Engineer: A methionine on one of the target's helices sits at the heart of this site. The target is an SgcJ/EcaC family oxidoreductase from an Actinomycetes bacterium, and the binder is a nanobody.

The target sequence is: MTVAEVDAVAQAFHDGVANRDAAGLASLYAENGRFLPAGMEPCEGRTEIQSAMQQLLDMGARSLDVEPLDVREAGDMTIEYGRYTLGIEPEGGEAMTEIGKYVVVHEAQQDGSTKIVLDIFNSNTPAG

The starting nanobody is: QVKLEESGGGSVQTGGSLRLTCAASGRTDSLKVVGWFRQAPGKEREFVSGIIFFLGIRGYADSVKGRFTISRDNAKNTVDLQMNSLKPEDTAIYYCAANGQYRGFNNPDGVDYWGQGTQVTVSS

Folding the sequences together gives this model.
Amino acid sequence: MTVAEVDAVAQAFHDGVANRDAAGLASLYAENGRFLPAGMEPCEGRTEIQSAMQQLLDMGARSLDVEPLDVREAGDMTIEYGRYTLGIEPEGGEAMTEIGKYVVVHEAQQDGSTKIVLDIFNSNTPAG
Amino acid sequence: QVKLEESGGGSVQTGGSLRLTCAASGRTDSLKVVGWFRQAPGKEREFVSGIIFFLGIRGYADSVKGRFTISRDNAKNTVDLQMNSLKPEDTAIYYCAANGQYRGFNNPDGVDYWGQGTQVTVSS
């Protein structure tokens, strides 16, 4: 993937959260993609990923800034390391910010598209 | 229903530390958020810290960021507040709060369950 293509996926995450579009967010992942949040069992496949994205939105996620920092190609895969900033606006409550880091693996699909097959991320906030 | 019990309050000098524990019992499997509020004399109850169980997302009031750390022990059904570098303005009754919904979790009007409160006193 080019830098522009990686940035386009980052923008799609931003727009998906801003528009509260769980299905759109899940569509960025391959049918057999894995979403690997800290403190949870892996989400396997688009249906589980869409459910997790809906829960993210239900808890009040309203903005997501994704900053790719390092991008490496390995055959049909692109390995991306970056930083994220998640804005949370609970209904009737005060806004919060979560900052963390991620590793995402993009894989070229047979139809010529590129989809996320692995997504692991965790917060920079220290665990107690 | 859900019952919340606070422990760990007490008196400490400026710069000291305390650890509060909130133990939840009853139908706790419906809880989505647990946190801490505080109320100083003559003031309204204010948000201190909370933990959203989905993704383990932690929130802190600006006045306590970098000094307080919230943590969850799922096996014990407890949520702790480690309070370091305590100041006299941290003197308050500290209340455990829990919600079965995400709405208003850092607003006292949106809280589903309250503990009885535990006093924290920070002397100069």
């Amino acid at each position: 993937m080019t830098v522009a293509e990686v940035d386009a996926v980052a923008q799609a995450f931003h727009d998906g959260v801003a528009n509260r579009d769980a299905a759109g967010l899940a569509s960025l992942y391959a049918e057999n993609g894995r979403f690997l949040p800290a403190g949870m069992e892996p989400c396997e496949g688009r249906t589980e990923i869409q459910s997790a994205m809906q829960q993210l939105l239900d808890m009040g996620a309203r903005s997501l800034d994704v900053e790719p920092l390092d991008v490496r190609e390995a055959g049909d895969m692109t390995i991306e390391y970056g930083r994220y900033t998640l804005g949370i606006e609970p209904e009737g409550g005060e806004a919060m910010t979560e900052i963390g880091k991620y590793v995402v693996v993009h894989e070229a699909q047979q139809d010529g598209s590129t989809k996320i097959v692995l997504d692991i991320f965790n917060s920079n906030t220290p665990a107690g | 229903q859900v019952k919340l019990e606070e422990s760990g309050g007490g008196s400490v000098q400026t710069g000291g530390s305390l650890r509060l524990t909130c133990a939840a019992s009853g139908r706790t499997d419906s809880l989505k958020v647990v946190g801490w509020f505080r109320q100083a004399p003559g003031k309204e109850r204010e948000f201190v810290s909370g933990i959203i169980f989905f993704l383990g997302i932690r929130g802190y009031a600006d006045s306590v960021k970098g000094r307080f750390t919230i943590s969850r022990d799922n096996a014990k059904n407890t949520v702790d507040l480690q309070m370091n570098s305590l100041k006299p303005e941290d003197t308050a009754i500290y209340y455990c709060a829990a919600n079965g919904q995400y709405r208003g979790f850092n607003n006292p009007d949106g809280v589903d369950y309250w503990g009885q409160g535990t006093q924290v006193t920070v002397s100069s």

How do they meet?

Analyst: That methionine, M59, touches the binder's I52, F54 and I57 in CDR2 and Y102 in CDR3. CDR3 also follows the target loop around E91. Numbering is sequential along each chain, not by an antibody scheme. Every structure and outcome here is a computed prediction, untested by experiment.

Engineer: Judge the L55->G/G110->K variant: does binding drop?

Analyst: Yes, predicted binding drops sharply. The binder's L55, in CDR2, rests against target P37, while G110, in CDR3, has no steady contact. The variant cannot be placed reliably. Losing the leucine side chain may hurt, but either mutation could be responsible.

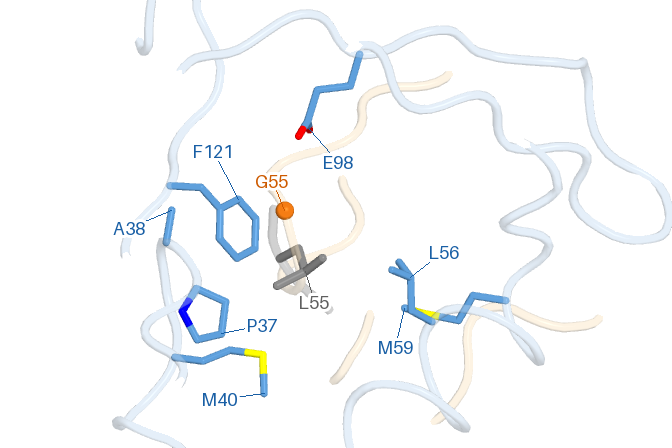
L55->G near target P37, A38 and F121, with the old side chain gray, the new residue orange and target residues blue. Throughout, dashed lines are the polar contacts of just the one model drawn; some don't hold up in repeat predictions, and the text doesn't count them.

Engineer: Does I52->F/G110->K bring stronger binding than the baseline, still our starting design?

Analyst: No, modelled binding weakens. Phenylalanine enlarges the side chain that meets target M59, and lysine adds charge where glycine allows flexibility. With no dependable pose, their effects cannot be separated.

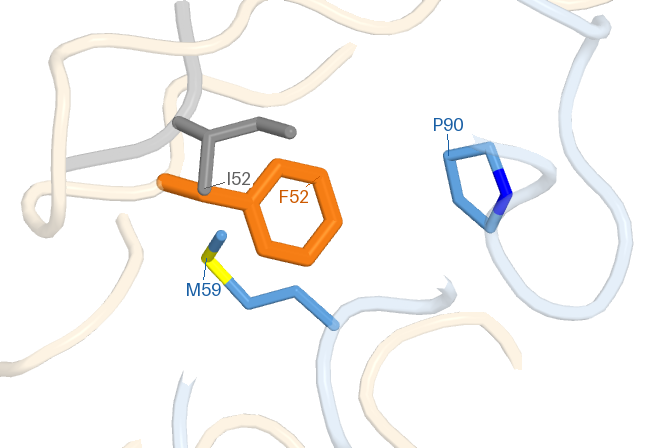
I52->F beside target M59 and P90.

Engineer: What is the net effect of I57->T/R103->I?

Analyst: A large predicted loss. In the baseline, I57 lies against target M59, I88 and E98, and CDR3's R103 against target E91. Smaller, polar threonine may cover that partly greasy patch poorly, though the pose is uncertain and neither mutation is isolated.

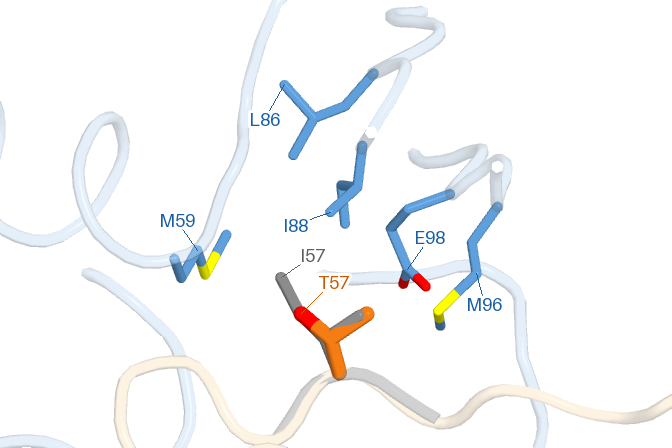
I57->T laid onto the earlier pose, near target M59, I88 and E98.

Engineer: Does binding drop with L55->M/F105->L?

Analyst: Yes, it is predicted to drop. The baseline's L55 meets target P37, and F105 in CDR3 meets target M96. Both replacements remain hydrophobic, which suggests that shape matters at one position or both, but no reliable pose shows how.

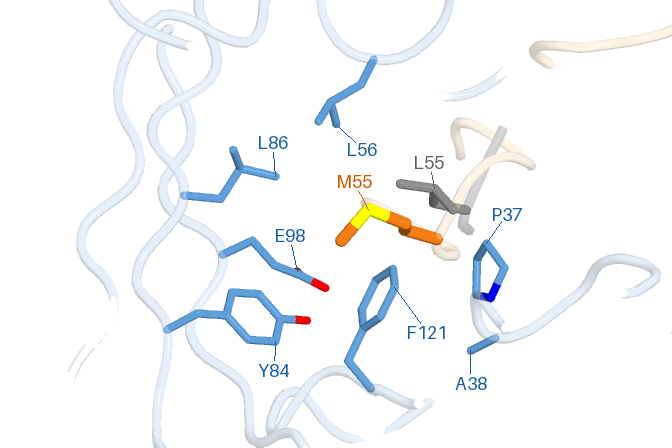
L55->M among target P37, L56 and F121.

Engineer: Does I52->F/V111->Y strengthen binding?

Analyst: Yes, much stronger binding is predicted, and this becomes the baseline. F52 keeps target M59 and also reaches P90 and M96, so the ring plausibly bridges the helix and the neighbouring loop and strand. Y111 in CDR3, like the valine, has no steady contact, and binder N106 loses its packing against target G93 and E94. The contacts point to F52, although Y111 could contribute indirectly. The earlier setback with I52->F may therefore reflect G110->K.

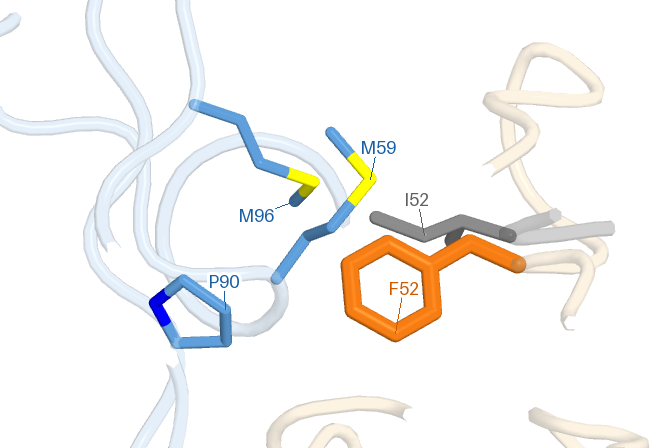
I52->F with target M59, P90 and M96.

Engineer: What is the net effect of G104->D/N107->S on that baseline?

Analyst: A large loss in computed binding, with no trustworthy pose. The binder's G104 makes a backbone-to-backbone hydrogen bond with target E91, whereas nearby N107 has no steady partner. Aspartate could restrict that CDR3 backbone or repel the glutamate, though the serine may share the blame.

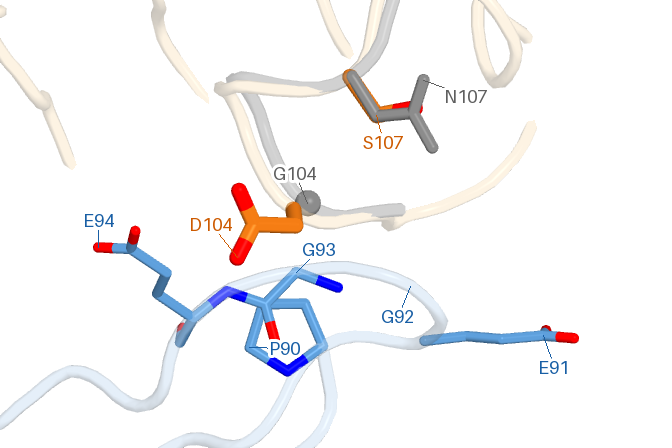
G104->D/N107->S laid onto the earlier pose, along target P90 to E94.

Engineer: Judge L55->G alone: does binding drop?

Analyst: Yes, steeply, in the prediction. In this baseline L55 contacts target P37 and F121. Glycine trades those for a backbone hydrogen bond with target A38, while binder F54 gains target P37 and F52 loses target M96. The new bond apparently cannot replace the hydrophobic packing.

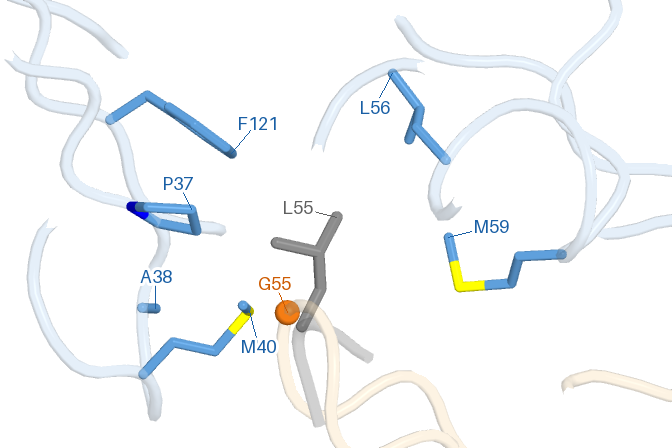
L55->G near target P37, A38 and F121.

Engineer: Does L55->E give stronger binding than the baseline?

Analyst: No, predicted binding weakens greatly. The nanobody adopts a different pose, with E55 against target M59 instead of P37 and F121. A carboxylate probably suits those nonpolar rings poorly, so both this variant and the glycine argue for hydrophobic bulk here.

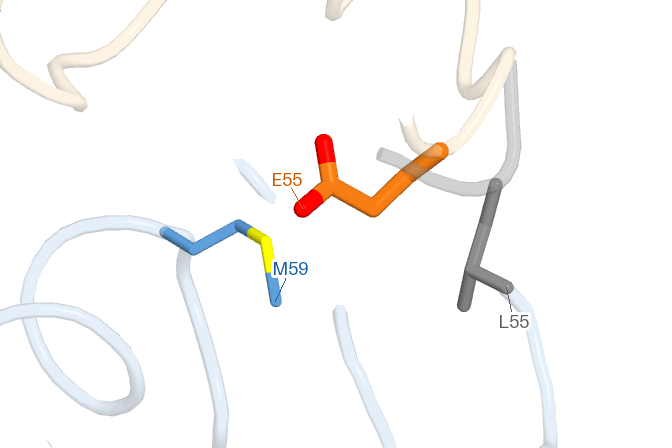
L55->E beside target M59, with the old binder laid onto the new pose.

Engineer: What is the net effect of F52->K?

Analyst: A large predicted loss. A flexible, charged chain replaces the ring lying against target M59, P90 and M96. No clear pose emerges, but burying a charge among those nonpolar residues would likely be costly.

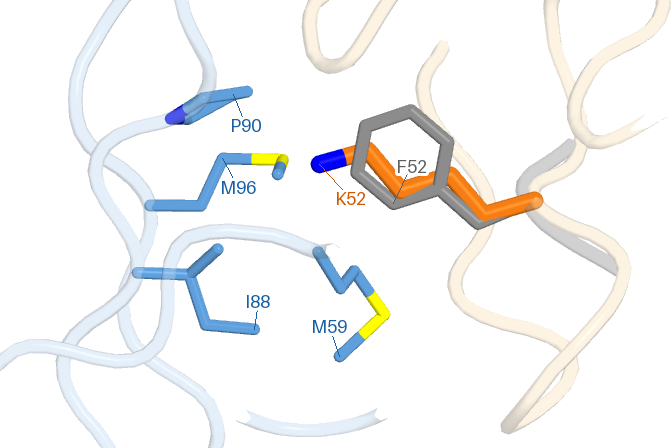
F52->K laid onto the earlier pose, near target M59, P90 and M96.

Engineer: Does binding fall with R103->S/N106->E?

Analyst: Yes, it is expected to fall a long way. The binder's R103 only grazes target P90 and E91, and N106 brushes target G92 to E94, so the contacts explain little, and the new pose is unsettled. Making CDR3 more negative beside target E91 and E94 may cause repulsion.

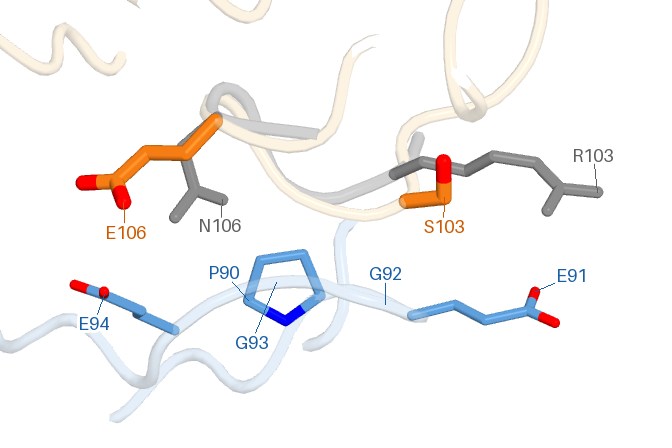
R103->S/N106->E laid onto the earlier pose, along target P90 to E94.

Engineer: Does Y102->L bring about stronger binding?

Analyst: No, modelled binding is far weaker. The binder's Y102 lies across target D58 and M59 on the helix. Leucine lacks its flat ring and hydroxyl, and the variant finds no convincing placement. Hydrophobicity alone seems insufficient here.

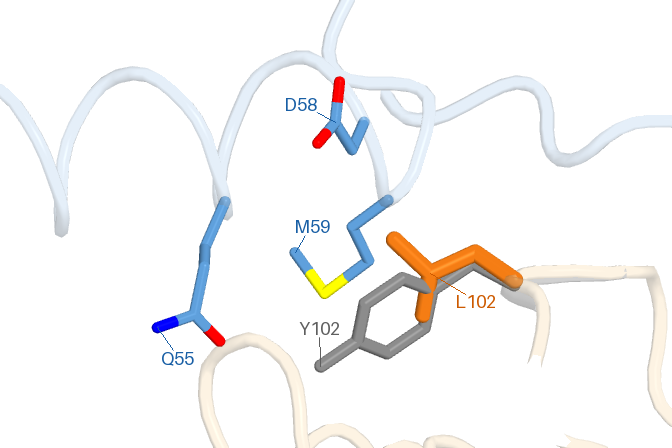
Y102->L laid onto the earlier pose, by target Q55, D58 and M59.

Engineer: What does F54->Y/R58->S do overall?

Analyst: It gives a net loss in predicted binding. The binder's F54 nestles among target M40, A52, Q55, L56 and M59. Tyrosine keeps most of that but exchanges packing against A52 for a hydrogen bond to its backbone. Also in CDR2, R58 skims target A127, whereas S58 skims M96. Burying the hydroxyl may cost more than its bond repays, or the arginine may be missed.

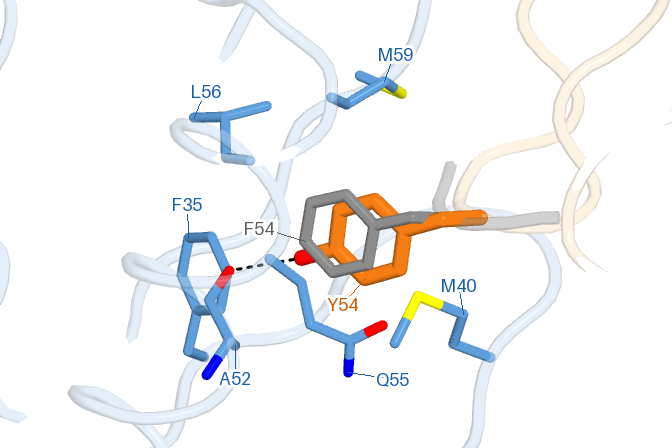
F54->Y among target M40, A52, Q55, L56 and M59.

Engineer: Judge Y102->Q/F105->L: does binding drop?

Analyst: Yes, the computed drop is large, and the pose is unresolved. CDR3 gives up the ring facing target D58 and M59 and the ring facing M96. Lost aromatic surface is a plausible cause, though each mutation's share is unknown.

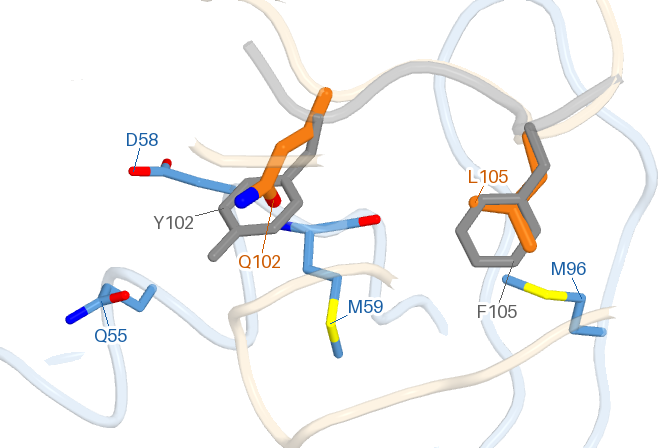
Y102->Q/F105->L laid onto the earlier pose, near target D58, M59 and M96.

Engineer: Does R103->K/G104->P improve on the baseline?

Analyst: No, predicted binding is much weaker. Proline has no backbone NH to donate, and P104 touches target E91 without glycine's hydrogen bond. K103 has no steady contact. The pose shifts: binder I57 and N106 gain target P90 and G92 respectively, but F52 loses P90 and M96, and F54 loses A52. A change in CDR3 thus seems to unsettle CDR2 too.

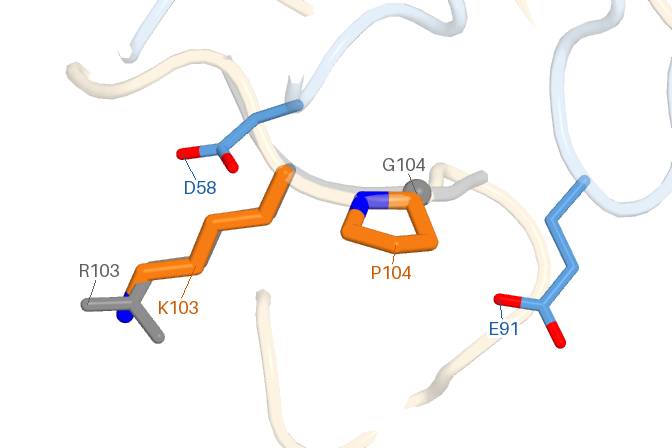
R103->K/G104->P near target D58 and E91, with the old binder laid onto the new pose.

Engineer: What is the net effect of L55->H/G104->A?

Analyst: A large modelled loss. Histidine brings polarity to the position facing target P37 and F121, and alanine may hinder the backbone's approach to target E91. Without a reliable pose, both remain inferences.

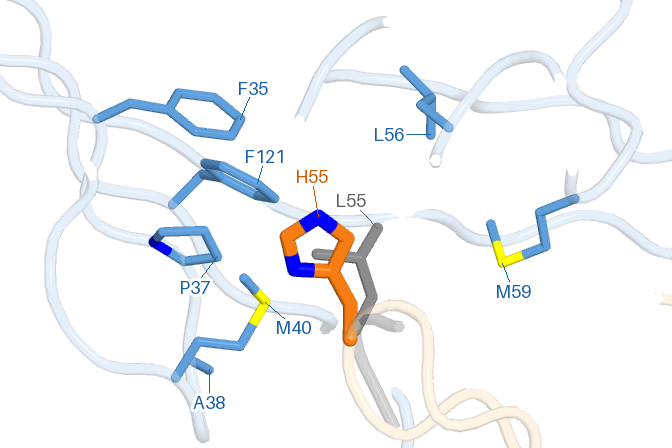
L55->H laid onto the earlier pose, near target P37, M40 and F121.

Engineer: Judge R103->I alone: does binding drop?

Analyst: No, predicted binding climbs, and this variant becomes the baseline. Like the arginine, I103 only grazes target P90 and E91, and binder I57 loses a contact with target M96, so the contacts do not explain the gain. The result casts suspicion on I57->T in the earlier pairing, although that baseline differs.

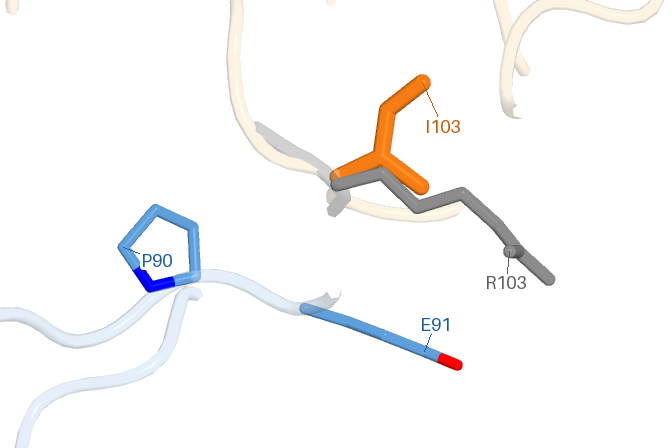
R103->I beside target P90 and E91.

Engineer: Does F54->M/Y102->R bring stronger binding?

Analyst: No, computed binding weakens severely. M54 keeps target M40 and L56 and picks up F35 and P37, but leaves A52, Q55 and M59. R102 loses tyrosine's packing against target D58 and M59 and its hydrogen bond to Q55. The pose shifts, and despite new contacts elsewhere, binder F52 loses P90 and M96 and L55 loses P37. The replaced rings probably help seat the nanobody on the helix.

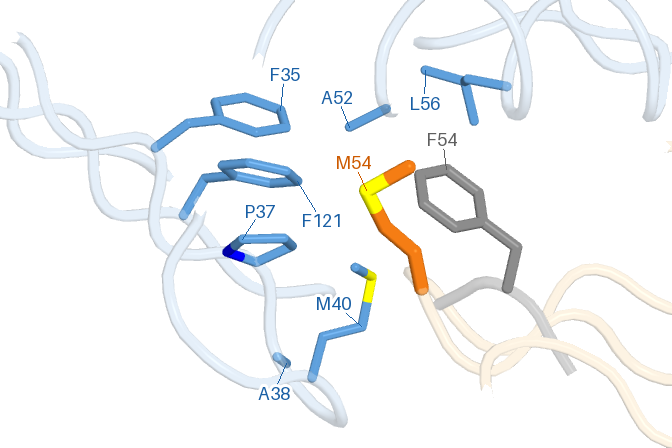
F54->M among target F35, P37, M40 and L56.

Engineer: What is the net effect of D29->S?

Analyst: A net loss is predicted. Neither residue at this CDR1 position touches the target steadily, so the contacts offer no explanation.

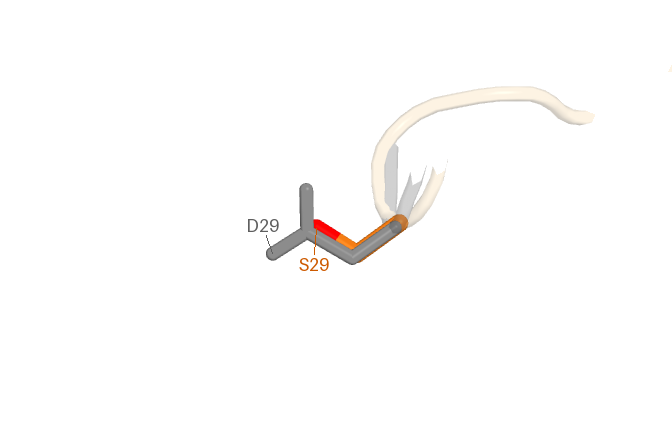
D29->S, with no target residue close enough to be drawn.

Engineer: Which design is best overall?

Analyst: The one carrying I52->F/R103->I/V111->Y. It is predicted to bind far better than the start, with moderate confidence in its interface.

Its sequence is: QVKLEESGGGSVQTGGSLRLTCAASGRTDSLKVVGWFRQAPGKEREFVSGIFFFLGIRGYADSVKGRFTISRDNAKNTVDLQMNSLKPEDTAIYYCAANGQYIGFNNPDGYDYWGQGTQVTVSS

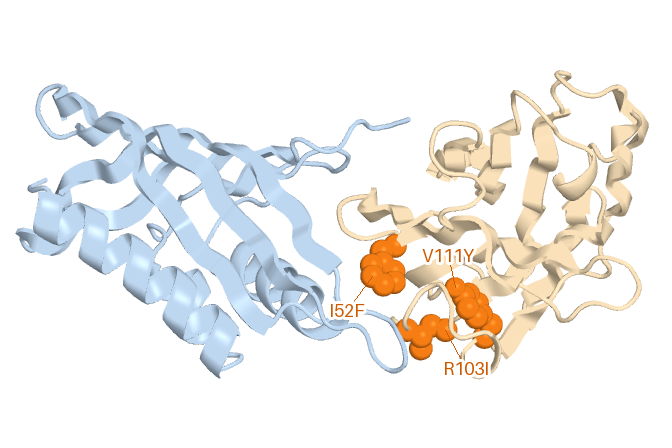
The whole final complex, with the target pale blue, the binder pale orange and side chains that differ from the start as orange spheres.

Engineer: What does this target want from a binder?

Analyst: The predictions favor hydrophobic and aromatic cover around target M59. In CDR2, that means F52 spanning target M59, P90 and M96, F54 against the helix and M40, leucine at 55 against P37 and F121, and probably isoleucine at 57. In CDR3, they favor Y102, which packs on the helix and hydrogen-bonds to target Q55, and isoleucine over arginine at 103. They also favor keeping G104 for its backbone bond to target E91 and F105 against M96, although the evidence at binder positions 54, 57, 104 and 105 comes only from paired mutations.

They disfavor lysine at 52, glycine or glutamate at 55 and loss of the ring at 102. More tentatively, they argue against a side chain at 104 or added negative charge beside the target's acidic loop. In these models, a new hydrogen bond does not rescue a variant that gives up close packing.